Scientist: The target is a Ref family recombination enhancement nuclease from Gammaproteobacteria: MSRKQKTKTEKQHLADVAELGCIACRMDGFIEFGECQATPHHITTGKGMGEMRSDFETIPLCYEHHQGKTISVHGTPEKFRMTFGKETDLLELTKQDLKELRAQKIGG

The starting nanobody, numbered sequentially like the target, is: DVQLQASGGGSVQAGGSLRLSCVASQNLAFFEFIGWYRQVPGSQRERVALITKVFPLYAGSVEGRFTISRDNAKNSIYLQMNNLKPEDSAVYYCRALGLRVYWGQGTQVTVSS

Here is the predicted structure of the unmutated complex.
Amino acid sequence: MSRKQKTKTEKQHLADVAELGCIACRMDGFIEFGECQATPHHITTGKGMGEMRSDFETIPLCYEHHQGKTISVHGTPEKFRMTFGKETDLLELTKQDLKELRAQKIGG
Amino acid sequence: DVQLQASGGGSVQAGGSLRLSCVASQNLAFFEFIGWYRQVPGSQRERVALITKVFPLYAGSVEGRFTISRDNAKNSIYLQMNNLKPEDSAVYYCRALGLRVYWGQGTQVTVSS
Repeated sequence: MSRKQKTKTEKQHLADVAELGCIACRMDGFIEFGECQATPHHITTGKGMGEMRSDFETIPLCYEHHQGKTISVHGTPEKFRMTFGKETDLLELTKQDLKELRAQKIGG
Repeated sequence: DVQLQASGGGSVQAGGSLRLSCVASQNLAFFEFIGWYRQVPGSQRERVALITKVFPLYAGSVEGRFTISRDNAKNSIYLQMNNLKPEDSAVYYCRALGLRVYWGQGTQVTVSS
């Protein structure tokens, strides 16, 4: 499998997304900010044939919510959508979180 | 410092209604998620309802019966609980996530058969 080389900006974006922590875990309740390690999940909702996935269209998910068997985007996509909302809605929330995270870093 | 104050609990008969209120000491716009959780003794707290800047979410067991809403001018969120069942009896907590997780104190809801 071949992947495009990532720019410095793309690498920083993915790192920022991961820093937010799993959005599904935070919605579920008992996770303080930063406690649930996450990796960026490239959203797939609404992509047409041949569309390239973008590192800028990622949401933070832990392993369980990314690929687990109970409720995850890959294992149980319809249950995930019903429980946590659409990927596009979660992406909008992630973009708002990134804006706030980046503003805090500039201020600090 | 963030403080959350929950109120509105009480005792009702099955089929009745209650409205919970949670007042925050901060503007609600500072929080990504604000919602209601409940706990029966000996169990973990579970999510009942959550309101985001984009959409609300509900636990399957309360969907269609409970409605979460917010009033930004009063820094408040509400949980309207209709058609209450004995299984809804629990201590209800409000929770907000901003820079960290903030919990309010509990308010008891008791639903009799």

Every structure and outcome here comes from computer prediction, with no binding measured.

What does F55I do in the binder's CDR2?

Colleague: It is predicted to diminish binding sharply. The original ring rests against target M27, F84, G85 and D89, and with isoleucine the nanobody has no reliable placement on the target. Branching close to the backbone may fit poorly here. The starting sequence remains the working design.

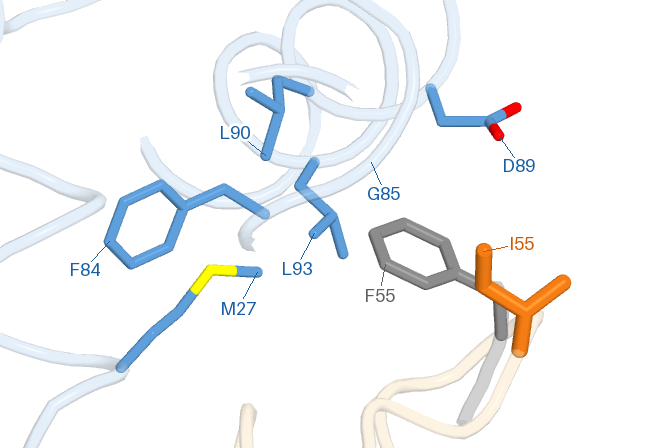
F55I is overlaid on the earlier pose near target M27, F84, G85 and D89, with the old side chain gray, the new one orange and target residues blue. Dashes in these pictures mark polar contacts in a single prediction; a bond that most other predictions lack is treated as absent in the text.

Scientist: And T52W, in the same loop?

Colleague: Predicted binding falls steeply, so threonine stays. It sits against target L93, whereas the tryptophan mutant yields no trustworthy complex. There is probably too little room for so large a ring.

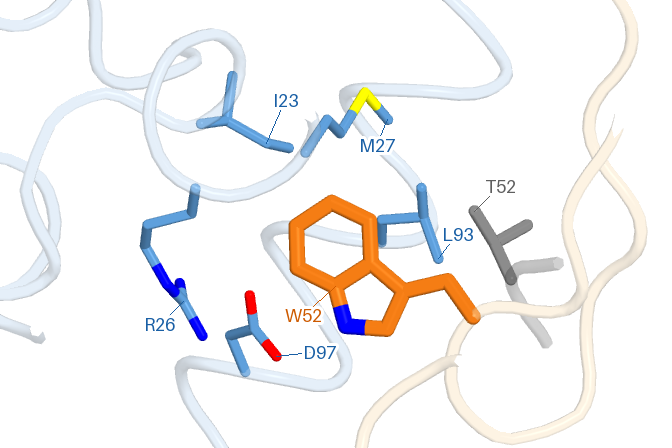
T52W is shown with target I23, R26, M27, L93 and D97.

Scientist: What about E32N in the binder's CDR1?

Colleague: That is predicted to boost binding. The glutamate forms a salt bridge with target R26 but also presses against the like-charged D97. Neutral asparagine gives up the bridge, hydrogen-bonds to D97 and to the backbone of target L93, and leans on L93. Turning a repulsion into a hydrogen bond is the likely benefit. Elsewhere, binder G98 gains a backbone hydrogen bond to target R26 and binder L99 reaches target L101, while binder F33 loses R26 and binder R47 loses its bond to the target's M27 backbone. E32N enters the working design.

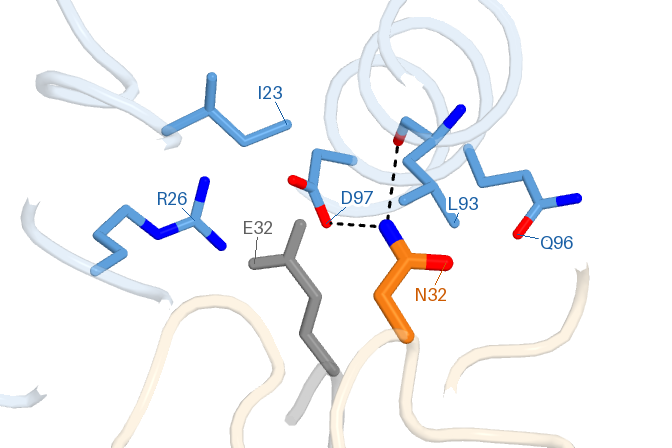
E32N is shown with target R26, L93, Q96 and D97.

Scientist: How does L99P fare in CDR3?

Colleague: It is expected to diminish binding greatly, and is set aside. The leucine lies along target D97, E100 and L101, with a backbone hydrogen bond to E100. With proline, no dependable binding arrangement emerges. Proline lacks a backbone NH and restricts the loop's shape, and either could be responsible.

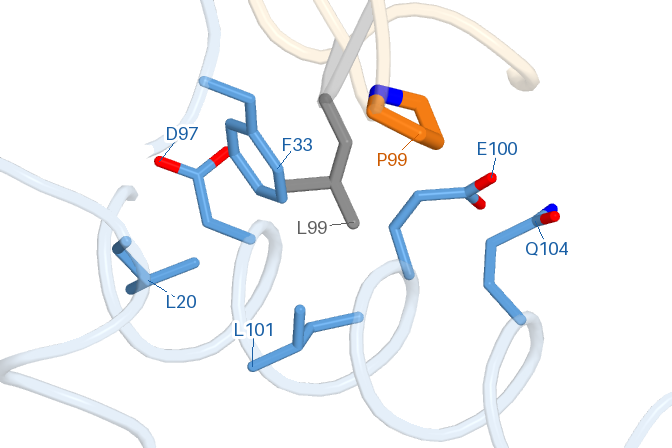
L99P is shown with target D97, E100, L101 and Q104.

Scientist: What happens with F33Y in the binder's CDR1?

Colleague: The prediction is a boost to binding. Phenylalanine touches target I23, M27 and L93. Tyrosine keeps M27 and L93, trades I23 for D97, and hydrogen-bonds to target R26 and D97. Its hydroxyl seems to suit a spot where hydrophobic surface meets charged residues. Next door, binder N32 shifts from target L93 to Q96, and binder F55 exchanges target G85 for L90. The working design now carries E32N+F33Y.

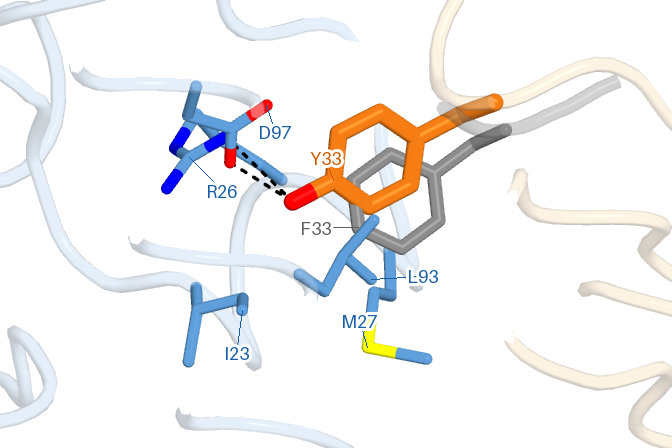
F33Y is shown with target I23, R26, M27, L93 and D97.

Scientist: And L99F?

Colleague: Predicted binding is essentially unchanged. In the working design, the leucine touches target F33, E100, L101 and Q104. Phenylalanine keeps all but L101, so the ring appears to fit without adding anything. Leucine stays.

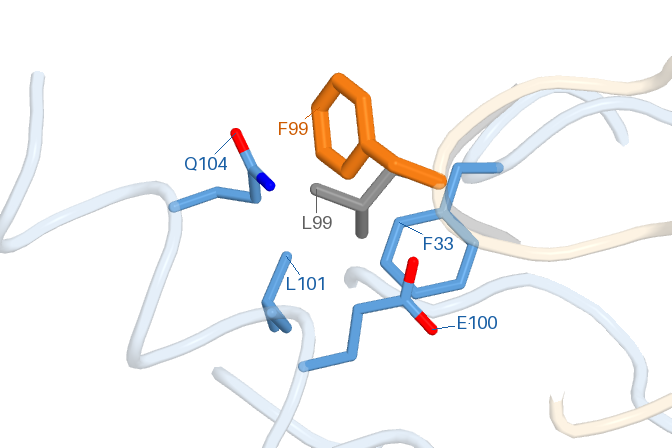
L99F is shown with target F33, E100, L101 and Q104.

Scientist: What does T52V do in CDR2?

Colleague: It is predicted to diminish binding severely, and is dropped. Valine touches target L93 just as threonine does, yet binder V54 loses target D89 and E92, and binder Y33 loses its hydrogen bond to target R26. The two side chains are nearly the same shape, so threonine's hydroxyl may help organize the loop, though its contact with the target doesn't show that.

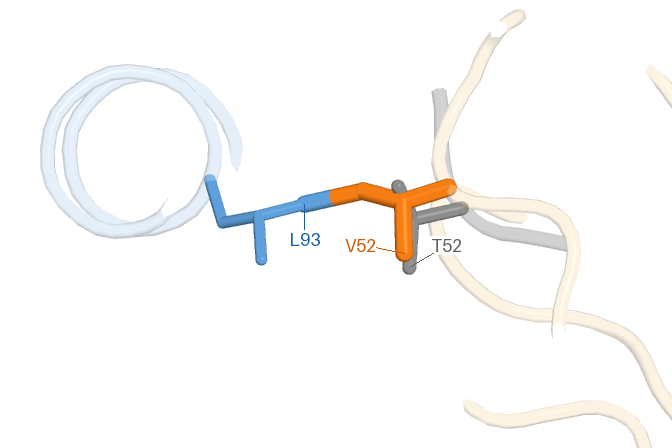
T52V is shown with target L93.

Scientist: What about V54W, a little farther along?

Colleague: Modelled binding drops a long way, so valine is retained. It nestles against D89, E92 and L93 on a target helix, and tryptophan keeps only E92 and L93. Binder N32 and Y33 also lose hydrogen bonds to the target's Q96 backbone and R26, respectively, and binder F55 leaves target M27. The extra bulk plausibly nudges both loops out of position.

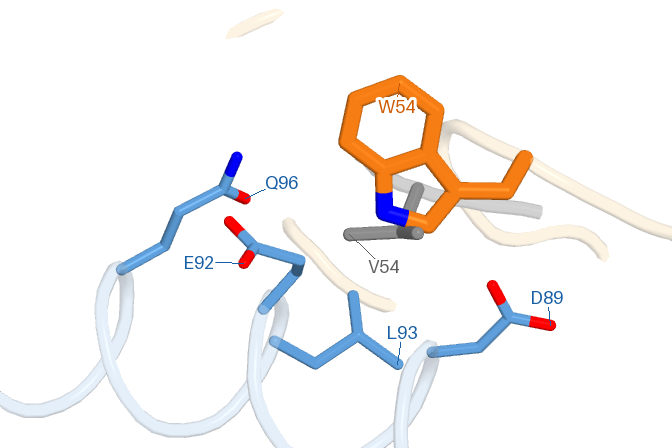
V54W is shown with target D89, E92, L93 and Q96.

Scientist: How does L99I compare?

Colleague: It is predicted to leave binding about where it is. Isoleucine keeps target F33, E100 and Q104, loses L101 and makes a backbone hydrogen bond to E100. Branching seems acceptable here, but the working design keeps leucine.

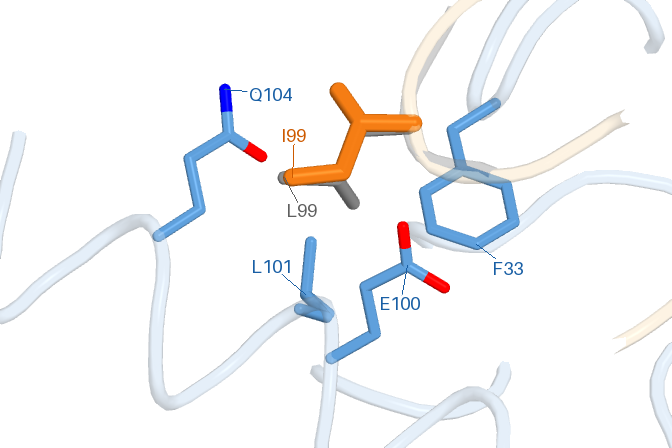
L99I is shown with target F33, E100, L101 and Q104.

Scientist: And F55K in CDR2?

Colleague: Predicted binding holds steady, and the edit is not adopted. The phenylalanine now meets target M27, D89, L90 and L93, while lysine only grazes D89. Binder L57 also loses target T83, and binder Y33 its bond to target R26. The contacts don't explain why this costs so little. A ring is apparently dispensable, so its loss alone may not account for F55I, although that mutant has a different parent.

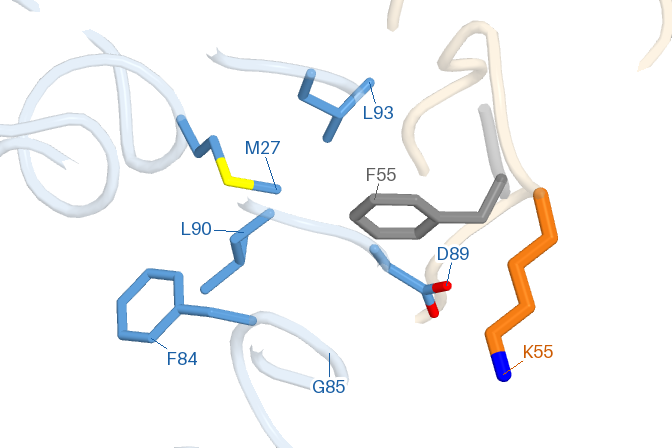
F55K is shown with target M27, D89, L90 and L93.

Scientist: What does L50V do, also in CDR2?

Colleague: That edit is predicted to diminish binding. Leucine sits firmly against target M27, which the shorter valine hardly reaches. This hydrophobic contact seems to need the extra length, and L50 stays.

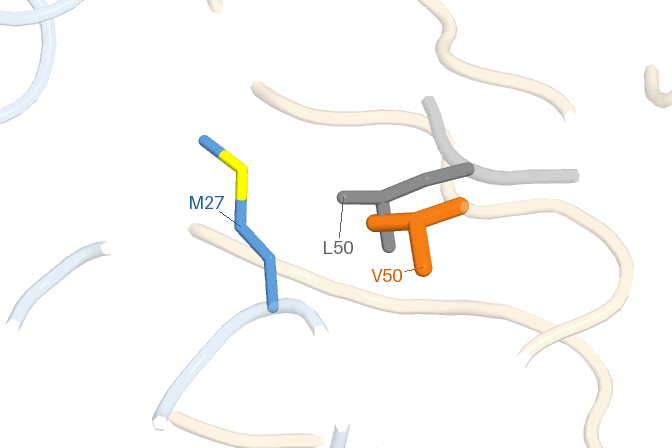
L50V is shown with target M27.

Scientist: And the same substitution in CDR3, L99V?

Colleague: No real change in binding is predicted. Valine loses target F33 and L101, but still touches E100 and Q104 and makes a backbone hydrogen bond to E100. The leucine's hydrophobic contacts therefore look optional. The working design is unaltered.

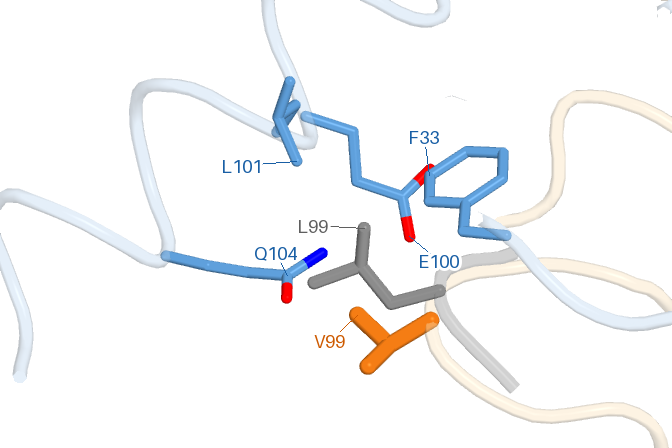
L99V is shown with target F33, E100, L101 and Q104.

Scientist: What about Y33L in the binder?

Colleague: It is expected to diminish binding, so tyrosine remains. Leucine keeps target L93 but loses contact with M27 and D97, along with the hydrogen bonds to R26 and D97. Binder V54 and F55 also lose target L93 and L90, respectively. Binder N32 moves its backbone partner from target Q96 to L93 and binder G98 bonds to target R26, apparently without making up the difference. With F33Y, this suggests the site favors a long aromatic side chain with a polar tip.

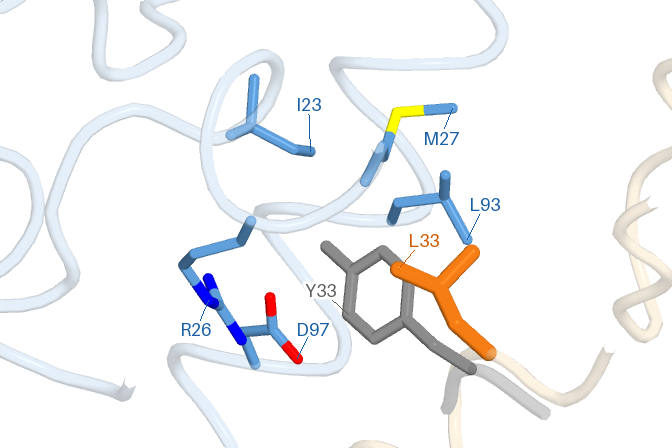
Y33L is shown with target R26, M27, L93 and D97.

Scientist: How does R100Y fare in CDR3?

Colleague: It comes out neutral for predicted binding and is not kept. The arginine has no persistent contact with the target, and tyrosine merely brushes target E32. Neither seems placed to contribute much.

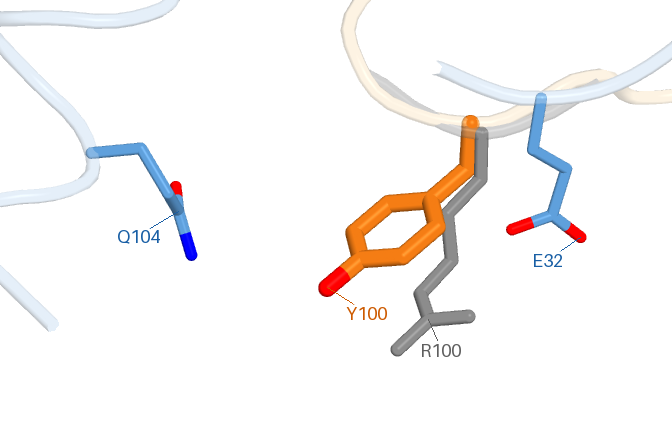
R100Y is shown with target E32 and Q104.

Scientist: And L99R?

Colleague: Binding is predicted to stay much the same, so leucine stays too. Arginine lies against target E100 and Q104, loses F33 and L101, and forms no salt bridge despite the nearby glutamate. Tolerance of even a charge suggests that proline's problem lies in the backbone.

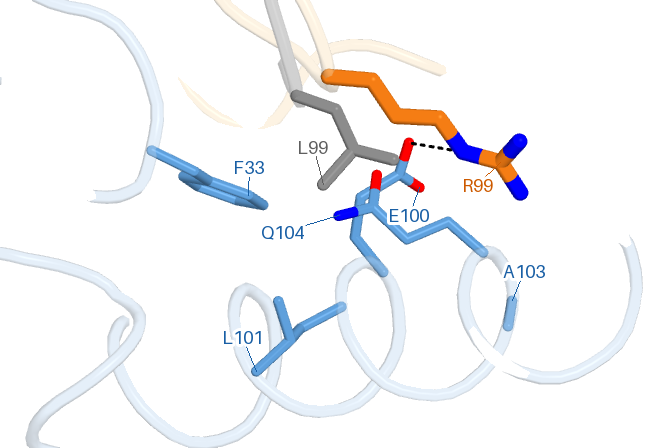
L99R is shown with target F33, E100, L101 and Q104.

Scientist: What happens with F55Y?

Colleague: The computed effect on binding is negligible. Tyrosine hydrogen-bonds to the backbone of target F84 and rests on F84, G85 and D89, giving up M27, L90 and L93. Binder Y33 loses its bond to target R26. This looks like an even exchange, and the working design keeps phenylalanine.

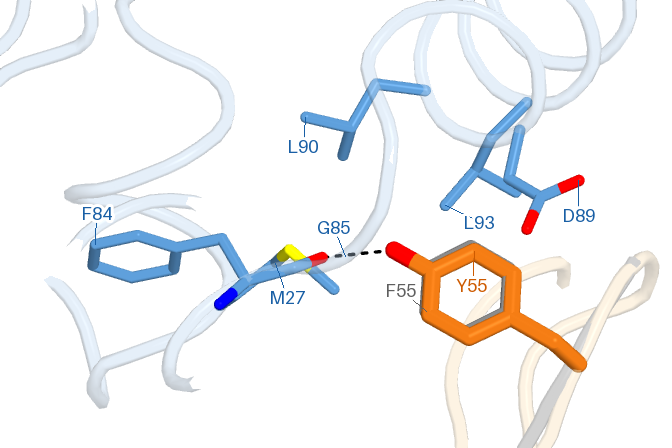
F55Y is shown with target M27, F84, G85, D89, L90 and L93.

Scientist: What does V101S do in CDR3?

Colleague: It is predicted to boost binding. Valine simply rests against E32 in a target loop, while serine hydrogen-bonds to it. Binder R95 also gains a salt bridge to that glutamate, and binder G98 a backbone hydrogen bond to target R26. A small hydroxyl group probably suits the carboxylate better and may give R95 room to approach. Meanwhile, binder N32 and Y33 lose their bonds to the target's Q96 backbone and R26, and binder F55 trades target M27 for G85. The working design becomes E32N+F33Y+V101S.

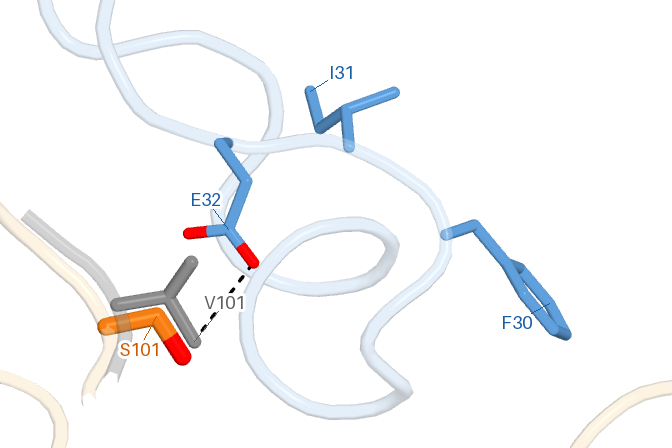
V101S is shown with target F30, I31 and E32.

Scientist: What about A29S in CDR1?

Colleague: It makes no appreciable difference to predicted binding. Neither alanine nor serine holds a contact with the target, so the added hydroxyl has no partner there. Alanine is retained.

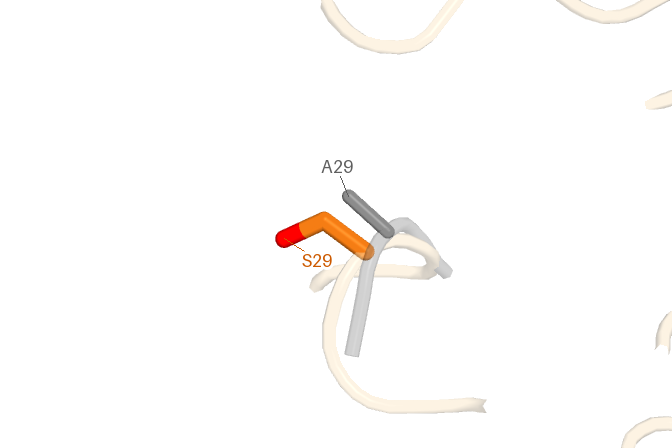
A29S is shown, with no target residue close enough to draw.

Scientist: And L28I beside it?

Colleague: Predicted binding stays level, and the edit is left out. Neither side chain engages the target in a lasting way, which probably explains why the change of shape matters so little.

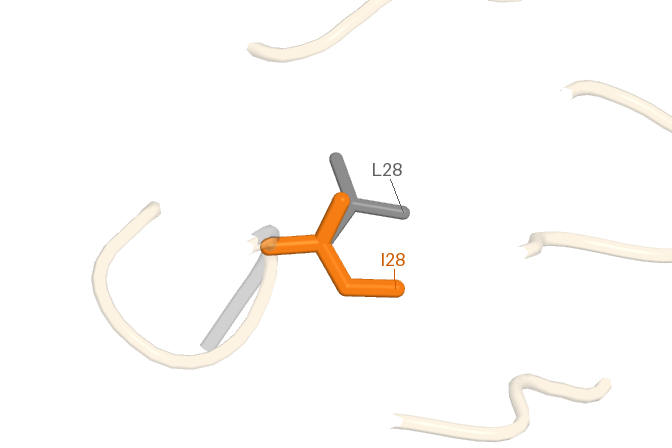
L28I is shown, with no target residue within drawing range.

Scientist: Which design comes out best overall?

Colleague: The one carrying E32N+F33Y+V101S, which has a confidently modelled interface and is predicted to bind far better than the start: DVQLQASGGGSVQAGGSLRLSCVASQNLAFFNYIGWYRQVPGSQRERVALITKVFPLYAGSVEGRFTISRDNAKNSIYLQMNNLKPEDSAVYYCRALGLRSYWGQGTQVTVSS

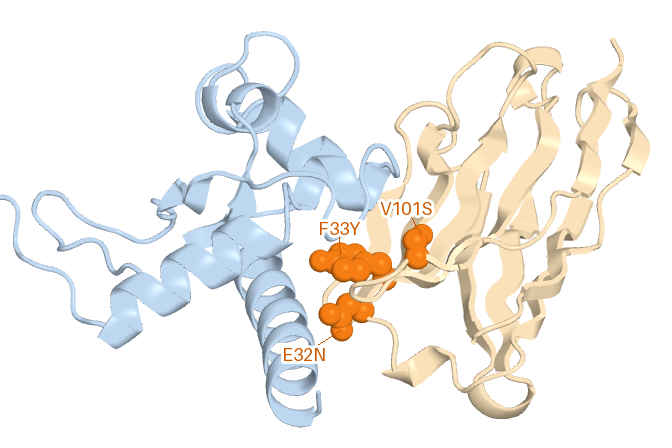
The whole final complex is shown with the target pale blue, the binder pale orange and the side chains that differ from the start as orange spheres.

Scientist: So what does this target want from a binder?

Colleague: The predictions favor snug coverage of target M27 and L93, with polar partners for the surrounding acids. Binder Y33 spans both hydrophobic residues and hydrogen-bonds to target D97, as does the neutral N32 beside it. Leucine at binder position 50 reaches M27, while threonine at 52 and compact valine at 54 sit against L93. At target E32, the favored pairing is a small hydrogen-bonding residue, binder S101, alongside the positive R95.

Other contacts in the final model go untested by edits. Binder R47 forms a salt bridge with target D28, binder Y37 bonds to the target's M27 backbone, binder L57 covers target T83 and F84, and binder L97 and G98 engage target R26.

There is more freedom at binder position 55, which accepts tyrosine or lysine, and at 99, which accepts aromatic, branched or positive side chains. The edits at 28, 29 and 100 change little. On the binder, the predictions argue against an acid at 32 facing target D97, leucine at 33, shortening L50, tryptophan at 52 or 54, removing the hydroxyl of T52, isoleucine at 55 and proline at 99.